# Side-chain substitutions in a minibinder against a Synechocystis methyl-accepting chemotaxis protein

The surface that the binder covers on this Synechocystis methyl-accepting chemotaxis protein is a long, mostly hydrophobic strip formed by helices. Leucine, isoleucine, alanine and phenylalanine make up much of it, with polar and charged residues scattered among them. The binder is a 73-residue helical miniprotein. All structures and binding effects described here are computed, not measured, and may be mistaken.

Target sequence: MATTGEQLEKLDSSTQEIAKAINLIRQFAAQTHLLALKASIEAARAGEEGRGFSVIADEVRSLAAQSAEATAAMEALIVTIQSQARELTGSIKESNQQLNGHHQQLETNQQYWHQLAETLLSNP

Starting binder sequence: SNSILSKLKGLVAALLIQLILLAFALMALEKGDLEENKKWYKKAPKDSKKAMENPDKAIKFAEKVQKKLKESQ

The two are predicted to dock like this:
């Protein structure tokens, strides 16, 4: 059974991995778009002999453009998830600091009672 | 929410592999290698489906390809 802190850690790791892959898609989409544009132009210059290539190049160019647009939407979602995870992590850290402070007070109180008991037993 | 992120990772991986292999097909066409062009064009949908089933492997492959492309520029 995973704790809330472990689940937040896995969420952060998973969103970082997905963000890297989305960035790769953006880079490949830009490169594929340029290659398809170039192929489309050269196919058009070949006339009838290039017609089949032109259709394929245009389809690949359209896919690259759609992929770039889709990555923008996916990146916005990932950024939102990462922001929410950071806020929750911060809240957990603040709560843990308060619990640690209470533990330190309890230890100090125990030391005080031990000192008091020693003083009372030593001063008859 | 874990299944949503897992599905998104698979879709991202599938799209990534499809773009890469179609780019390979276009590069082969630029060289005039029509047989290699057919090879990559046929593989793109098949390998995209496999990438959805194994996204980590697909993303690592894409990272290697991008590194090589930057080195050739």
């Amino acid at each position: 059974m995973a704790t809330t802190g472990e689940q937040l850690e896995k969420l952060d790791s998973s969103t970082q991995e997905i963000a890297k892959a989305i960035n790769l898609i953006r880079q490949f989409a830009a490169q594929t778009h340029l290659l398809a544009l170039k192929a489309s132009i050269e196919a058009a210059r070949a006339g009838e002999e290039g017609r089949g290539f032109s259709v394929i190049a245009d389809e690949v160019r359209s896919l690259a453009a759609q992929s770039a647009e889709a990555t923008a939407a996916m990146e916005a979602l990932i950024v939102t998830i990462q922001s929410q995870a950071r806020e929750l992590t911060g809240s957990i850290k603040e709560s843990n600091q308060q619990l640690n402070g209470h533990h330190q007070q309890l230890e100090t109180n125990q030391q005080y009672w031990h000192q008091l008991a020693e003083t009372l037993l030593s001063n008859p | 929410s874990n299944s949503i992120l897992s599905k998104l990772k698979g879709l991202v991986a599938a799209l990534l592999i499809q773009l890469i292999l179609l780019a390979f097909a276009l590069m082969a066409l630029e060289k005039g290698d029509l047989e290699e062009n057919k090879k990559w064009y046929k593989k793109a949908p098949k390998d995209s489906k496999k990438a959805m089933e194994n996204p980590d492997k697909a993303i690592k492959f894409a990272e290697k390809v991008q590194k090589k492309l930057k080195e050739s520029q």

In the starting model, binder helix 1 runs along the strip from target L11 and I18, past I25 and F28, to F53 and V60. Binder helix 3 lies against target A21, L24, Q27 and F28. Substitutions always refer to the binder. Each variant is made from the running best, initially the starting design, and its substitutions are carried forward only if predicted binding improves.

1. L8K replaces a helix 1 leucine that rests against target I18 and M74. When it comes to this substitution, predicted binding gets worse. The variant cannot be placed reliably on the target, probably because a charged amine is poorly accommodated between nonpolar side chains.

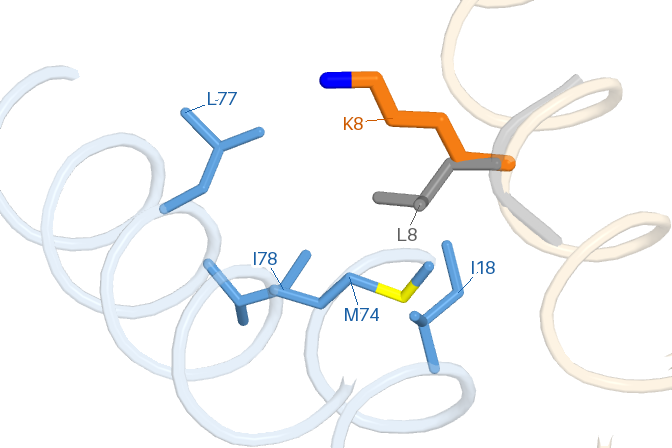
L8K beside target I18, M74, L77 and I78, with the old side chain in gray, the new one in orange and target residues in blue. Only one of the repeated predictions is pictured each time, with dashes for its possible hydrogen bonds; the text goes by what most predictions agree on, which may be fewer bonds.

2. K9W removes a lysine that forms a salt bridge with target E17 and lies against I18. Q66K, in helix 3, replaces a glutamine that hydrogen-bonds to target Q27 and contacts L24 and F28. The variant should bind less tightly than the running best. No dependable complex emerges, and the loss of either polar interaction could be responsible.

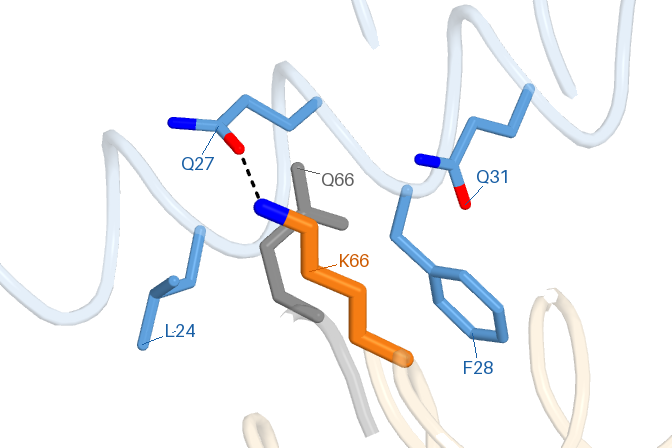
Q66K with target L24, Q27, F28 and Q31.

3. L15I and L22G alter helix 1 leucines, the first touching target I25 and S67 and the second target V60. The pair is expected to improve binding, and both substitutions are carried forward. Binder I15 keeps target I25, while G22 only grazes target V60. Binder L19 gains target F28 and L63, and binder L26 gains target A57, although binder V12 loses target I22. Less bulk at position 22 may let the helix settle more closely, but neither substitution is tested alone.

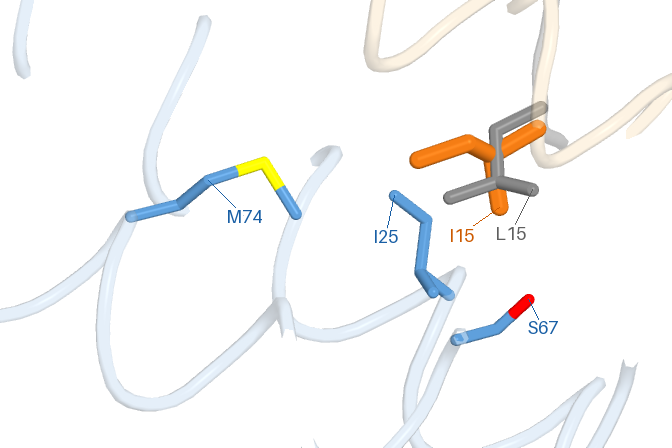
L15I with target I25, S67 and M74.

4. G22I puts a branched side chain where glycine skims target V60, and E30D shortens a glutamate that now sits near the like charge of target E42. With these substitutions, predicted binding gets much worse. The binder's position becomes uncertain. Renewed crowding at position 22 is plausible, though aspartate may also hold its charge in a less favorable place.

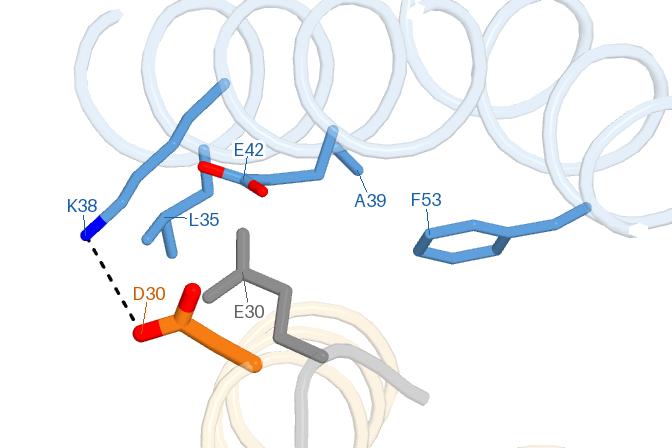
E30D with target L35, K38, A39, E42 and F53.

5. A23I enlarges a helix 1 alanine that scarcely reaches target T32 and L35. The variant should bind more tightly than the running best, and takes its place. Binder I23 contacts target F28, T32 and L35, while binder M27 loses its contact with target L35. The isoleucine probably fills nonpolar space that alanine leaves open in this design.

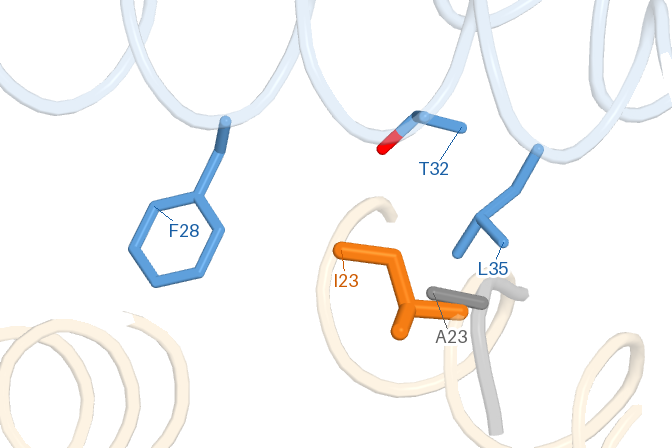
A23I with target F28, T32 and L35.

6. L26W replaces a helix 1 leucine seated among target L35, A36, A57 and V60. The substitution is expected to weaken binding greatly. No well-defined complex is obtained. The small target alanines probably line a recess that accepts leucine but has no room for a rigid indole ring.

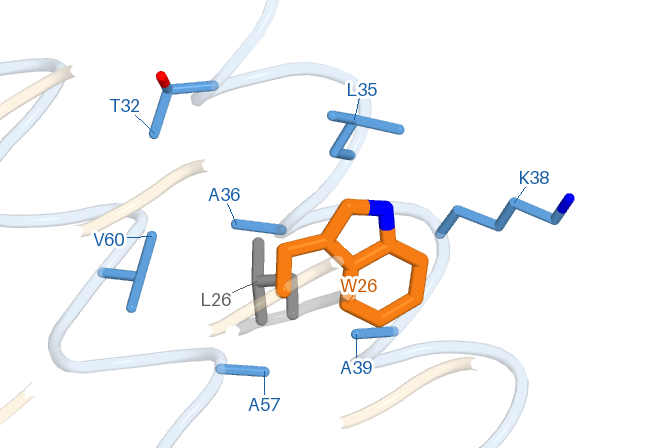
L26W with target T32, L35, A36, K38, A39, A57 and V60.

7. L69N changes a leucine near the end of helix 3, here in light contact with target F28 and Q31. As for its effect, modelled binding gets much worse, and the variant has no reliable placement. So slight a contact hardly explains the loss. Asparagine is polar and a poor helix former, so it may unsettle helix 3 itself.

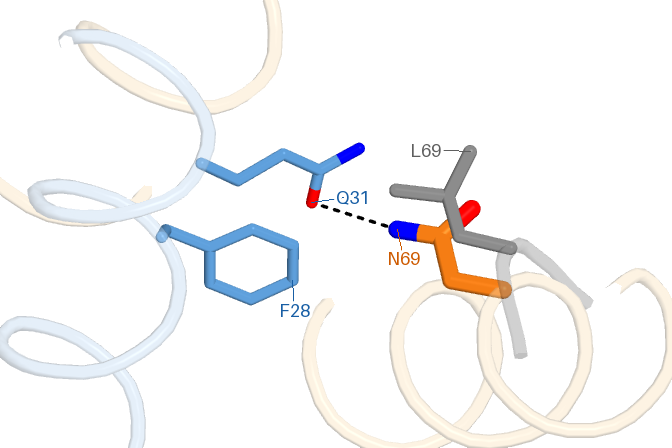
L69N with target F28 and Q31.

8. I4P replaces an isoleucine that brushes target L77, and K9F replaces the lysine that pairs with target E17 and touches I18. The variant should bind far less tightly than the running best. Its bound arrangement is unresolved. Proline may disturb the start of helix 1, and phenylalanine cannot form the salt bridge, so either could contribute.

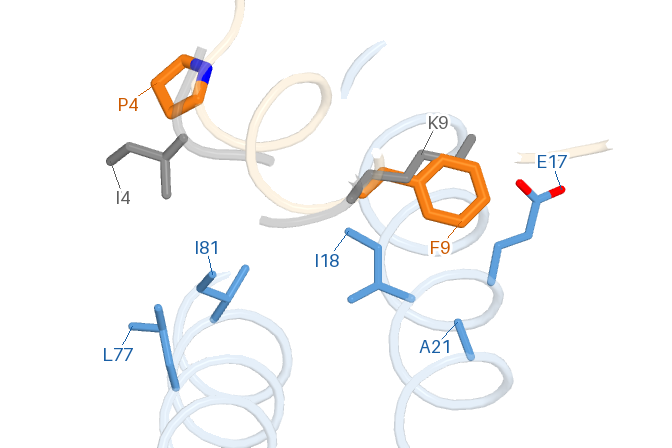
K9F and I4P with target E17, I18, A21, L77 and I81.

9. L8W enlarges the leucine that now contacts target I18, M74 and I78. The substitution is expected to weaken binding severely, and no trustworthy contacts can be assigned. Taken with L8K, this suggests that the site selects for both nonpolar character and moderate size, since tryptophan offers ample hydrophobic surface yet does not stand in for leucine.

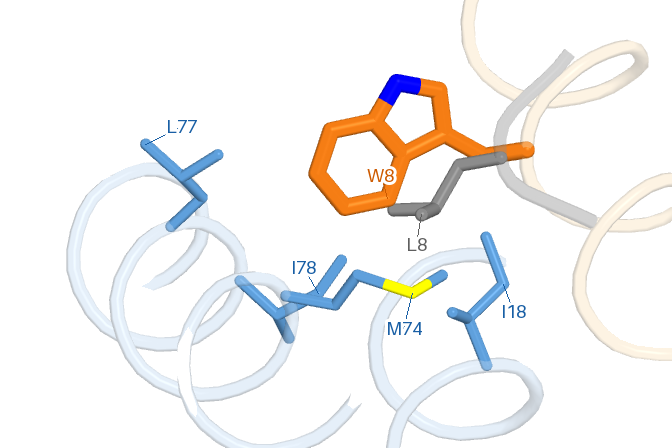
L8W with target I18, M74, L77 and I78.

10. A62I and V65M both add bulk to helix 3, where the alanine lightly touches target L24 and F28 and the valine leans on target F28. For this pair, predicted binding gets much worse. The model gives no settled complex. Larger side chains may crowd the target phenylalanine or disturb the binder's own fold, and their separate effects are unknown.

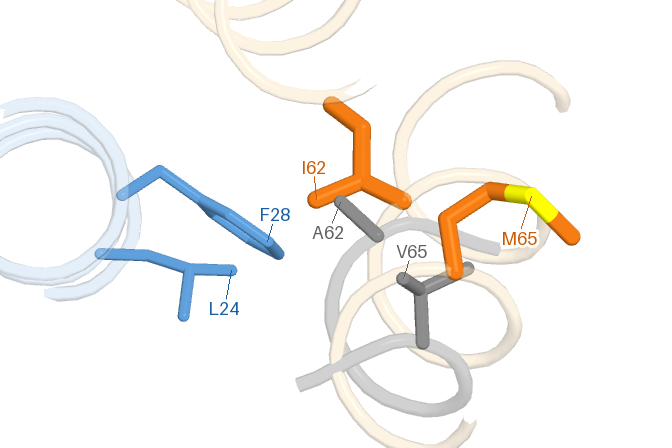
A62I and V65M with target L24 and F28, the variant superimposed on the earlier design's pose.

11. K9H replaces the lysine beside target E17 and I18, while Q18I replaces a helix 1 glutamine at the fringe of target L63. The variant should bind much less tightly than the running best, and its position on the target is doubtful. Histidine, shorter and mostly neutral, is probably a poor partner for the glutamate. Every variant lacking binder K9 fares worse, but each also carries a second substitution.

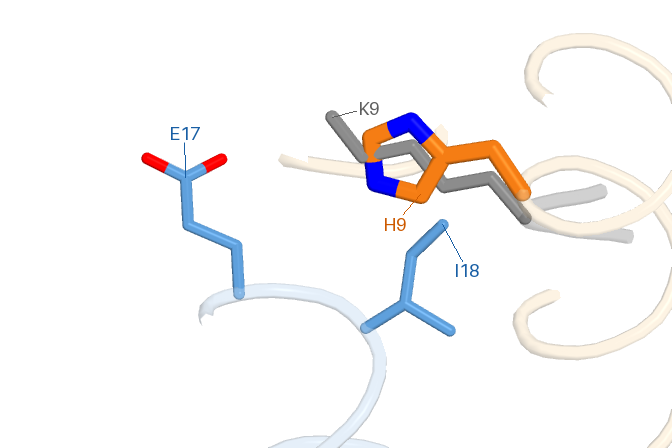
K9H with target E17 and I18.

12. L5Y and V12W introduce aromatic rings into helix 1. The leucine contacts target L11, T15, I18 and I81, and the valine contacts target A21 and I25. Together they are expected to weaken binding greatly. No credible binding geometry is found. Tryptophan in a space suited to valine could push the helices apart, although the tyrosine may also fit poorly.

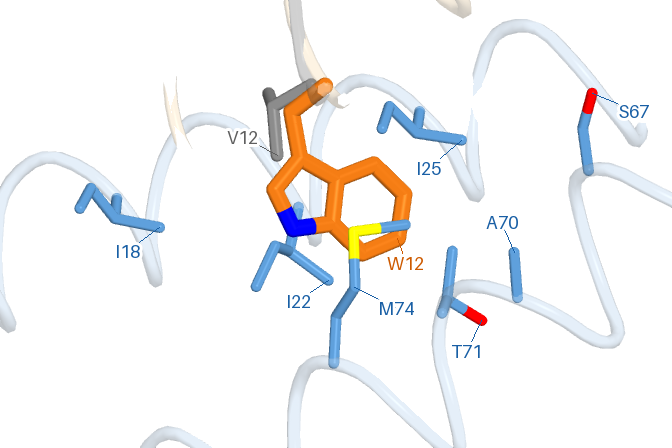
V12W with target I18, I22, I25, S67, A70, T71 and M74, the variant superimposed on the earlier design's pose.

13. G10E replaces a helix 1 glycine with no persistent target contact, and N37A replaces a helix 2 asparagine that just reaches target I56. When it comes to this pair, predicted binding gets much better, and both are carried forward. Neither new residue adds a contact, but binder L19 gains target I25, and binder L34 gains target G52 and F53. Glutamate and alanine favor helices more than the residues they replace, so the benefit may come indirectly from a better-ordered binder.

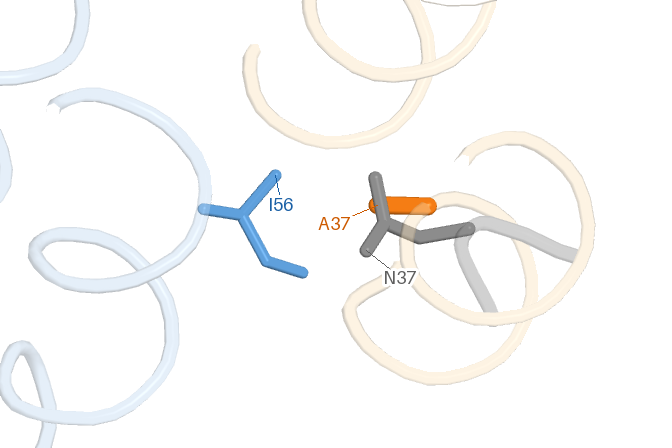
N37A with target I56.

14. I23G removes the side chain that now lies against target F28 and T32. The variant should bind about as well as the running best, which keeps its isoleucine. Glycine makes no lasting target contact, so the contacts do not explain this tolerance. Given the earlier gain from A23I, position 23 may matter less once the rest of the interface has improved.

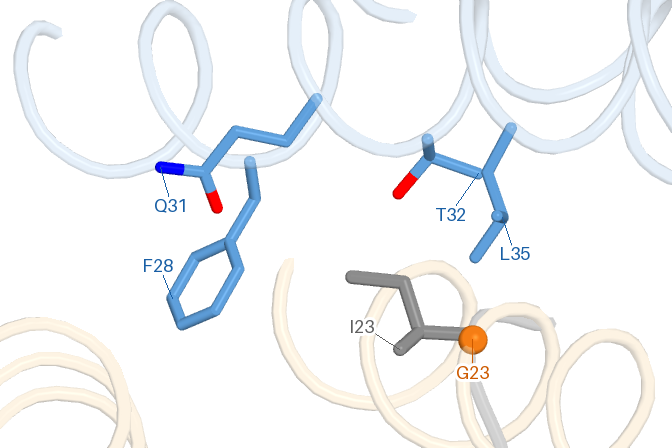
I23G with target F28, Q31, T32 and L35.

15. L5P replaces the leucine contacting target L11, T15, I18 and I81, and E10G restores glycine at a position without a regular target partner. The combination is expected to weaken binding. Proline retains only target L11, while binder I15 gains target M74. Lost packing and a less stable helix 1 are both plausible causes, and the pairing leaves the contribution of binder E10 unresolved.

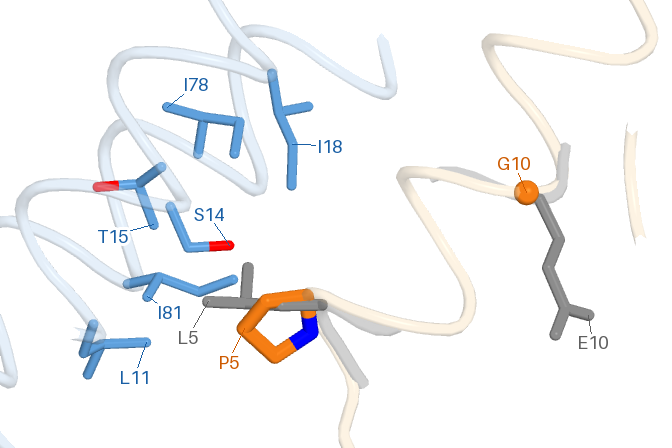
L5P and E10G with target L11, S14, T15, I18, I78 and I81.

16. L16F enlarges a leucine lying against target L24, I25 and F28, and L29V shortens one that reaches target F53 and I56. Here, computed binding gets much worse. The phenylalanine keeps the same partners, but the valine loses target I56. Farther along helix 1, binder L5 loses target I81, and binder L8 and K9 lose target I18, though L8 gains target L77. These distant changes suggest that the pair shifts the seating of the whole helix.

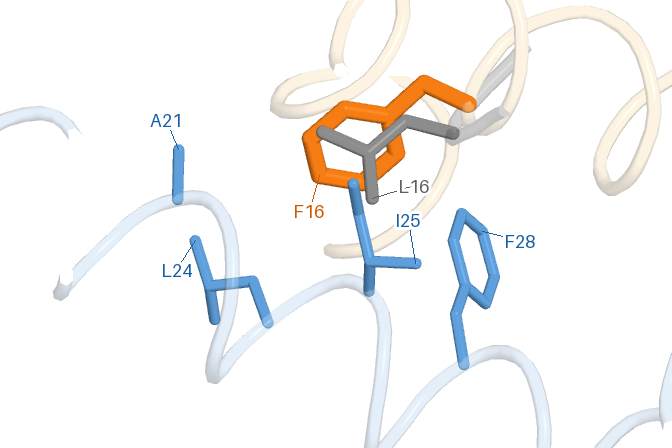
L16F with target A21, L24, I25 and F28.

17. L5I changes the branching of the leucine beside target L11, T15, I18 and I81, and E63V replaces a helix 3 glutamate in marginal contact with target L24. The substitutions are expected to leave binding about as is, and are not retained. Isoleucine keeps all those partners except target T15, and valine remains peripheral. Binder L11 gains target M74, and binder I15 gains target S67. Position 5 appears to accept another aliphatic residue of the same size.

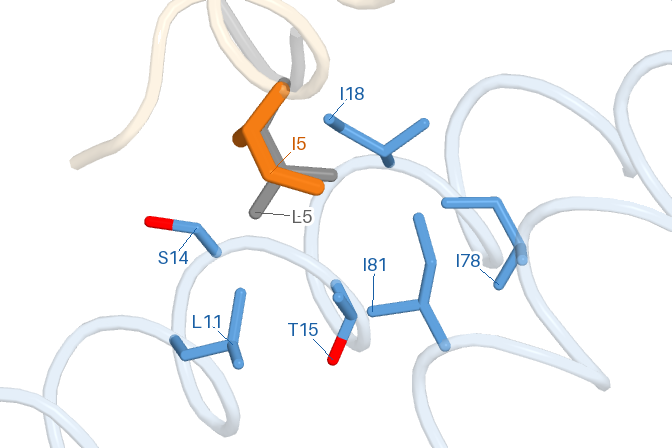
L5I with target L11, S14, T15, I18, I78 and I81.

18. V12F replaces the valine touching target A21, I25 and M74, and L26R replaces the leucine among target T32, L35, A36, A57 and V60. The variant should bind far less tightly than the running best. It adopts a different pose, with binder F12 against target A39, F53 and I56 and the arginine making no sustained contact. The original arrangement probably cannot accommodate the larger ring, the buried charge, or both.

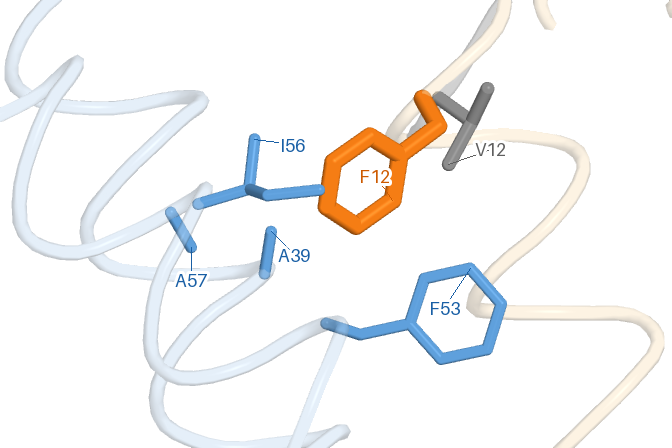
V12F with target A39, F53, I56 and A57, the earlier binder superimposed on the variant's pose.

The best design overall is variant 13, which carries G10E, L15I, L22G, A23I and N37A. It is predicted to bind much better than the starting design, and its interface is modelled with confidence.

Final binder sequence: SNSILSKLKELVAAILIQLILGIFALMALEKGDLEEAKKWYKKAPKDSKKAMENPDKAIKFAEKVQKKLKESQ

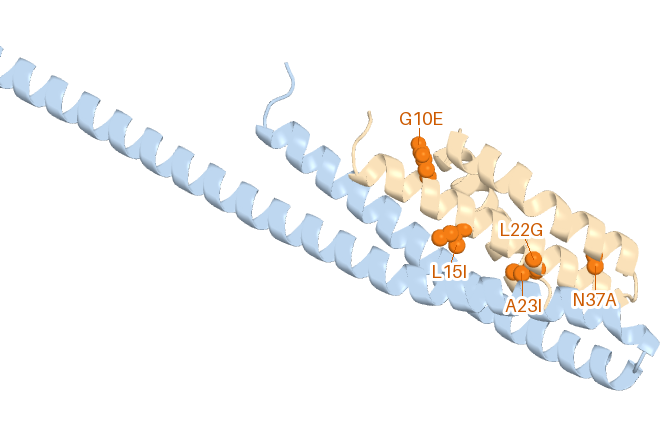
The final complex, with the target in pale blue, the binder in pale orange and side chains that differ from the start as orange spheres.

The predictions favor a continuous ridge of moderately sized aliphatic side chains along binder helix 1. Binder L5, L8 and V12 cover the region around target I18 and M74, with isoleucine also tolerated at position 5. Binder I15, L16, L19 and I20 engage the region around target I25 and F28. Binder L26 sits among target A36, A57 and V60, while binder L29 and, from helix 2, L34 meet target F53. Isoleucine at position 23 helps in one background but is dispensable in a later one. From helix 3, V65 and L69 add nonpolar cover over target F28.

Around this core, the favored design keeps complementary polar groups. Binder K9 and E30 form salt bridges with target E17 and K38, respectively, and binder Y41 and Q66 hydrogen-bond to target E59 and Q27. The predictions also favor glycine at binder position 22 together with I15, and the helix-forming pair E10 and A37.

The clearest things to avoid, each tested alone, are lysine or tryptophan at position 8, tryptophan at 26 and asparagine at 69. Paired substitutions argue less directly against aromatic residues at 12 and 16, added bulk at 22, 62 and 65, a shorter side chain at 29, charge at 26, proline early in helix 1, and loss of the lysine at 9. Across this surface, predicted binding appears to depend more on close fit and well-formed helices than on added hydrophobic bulk.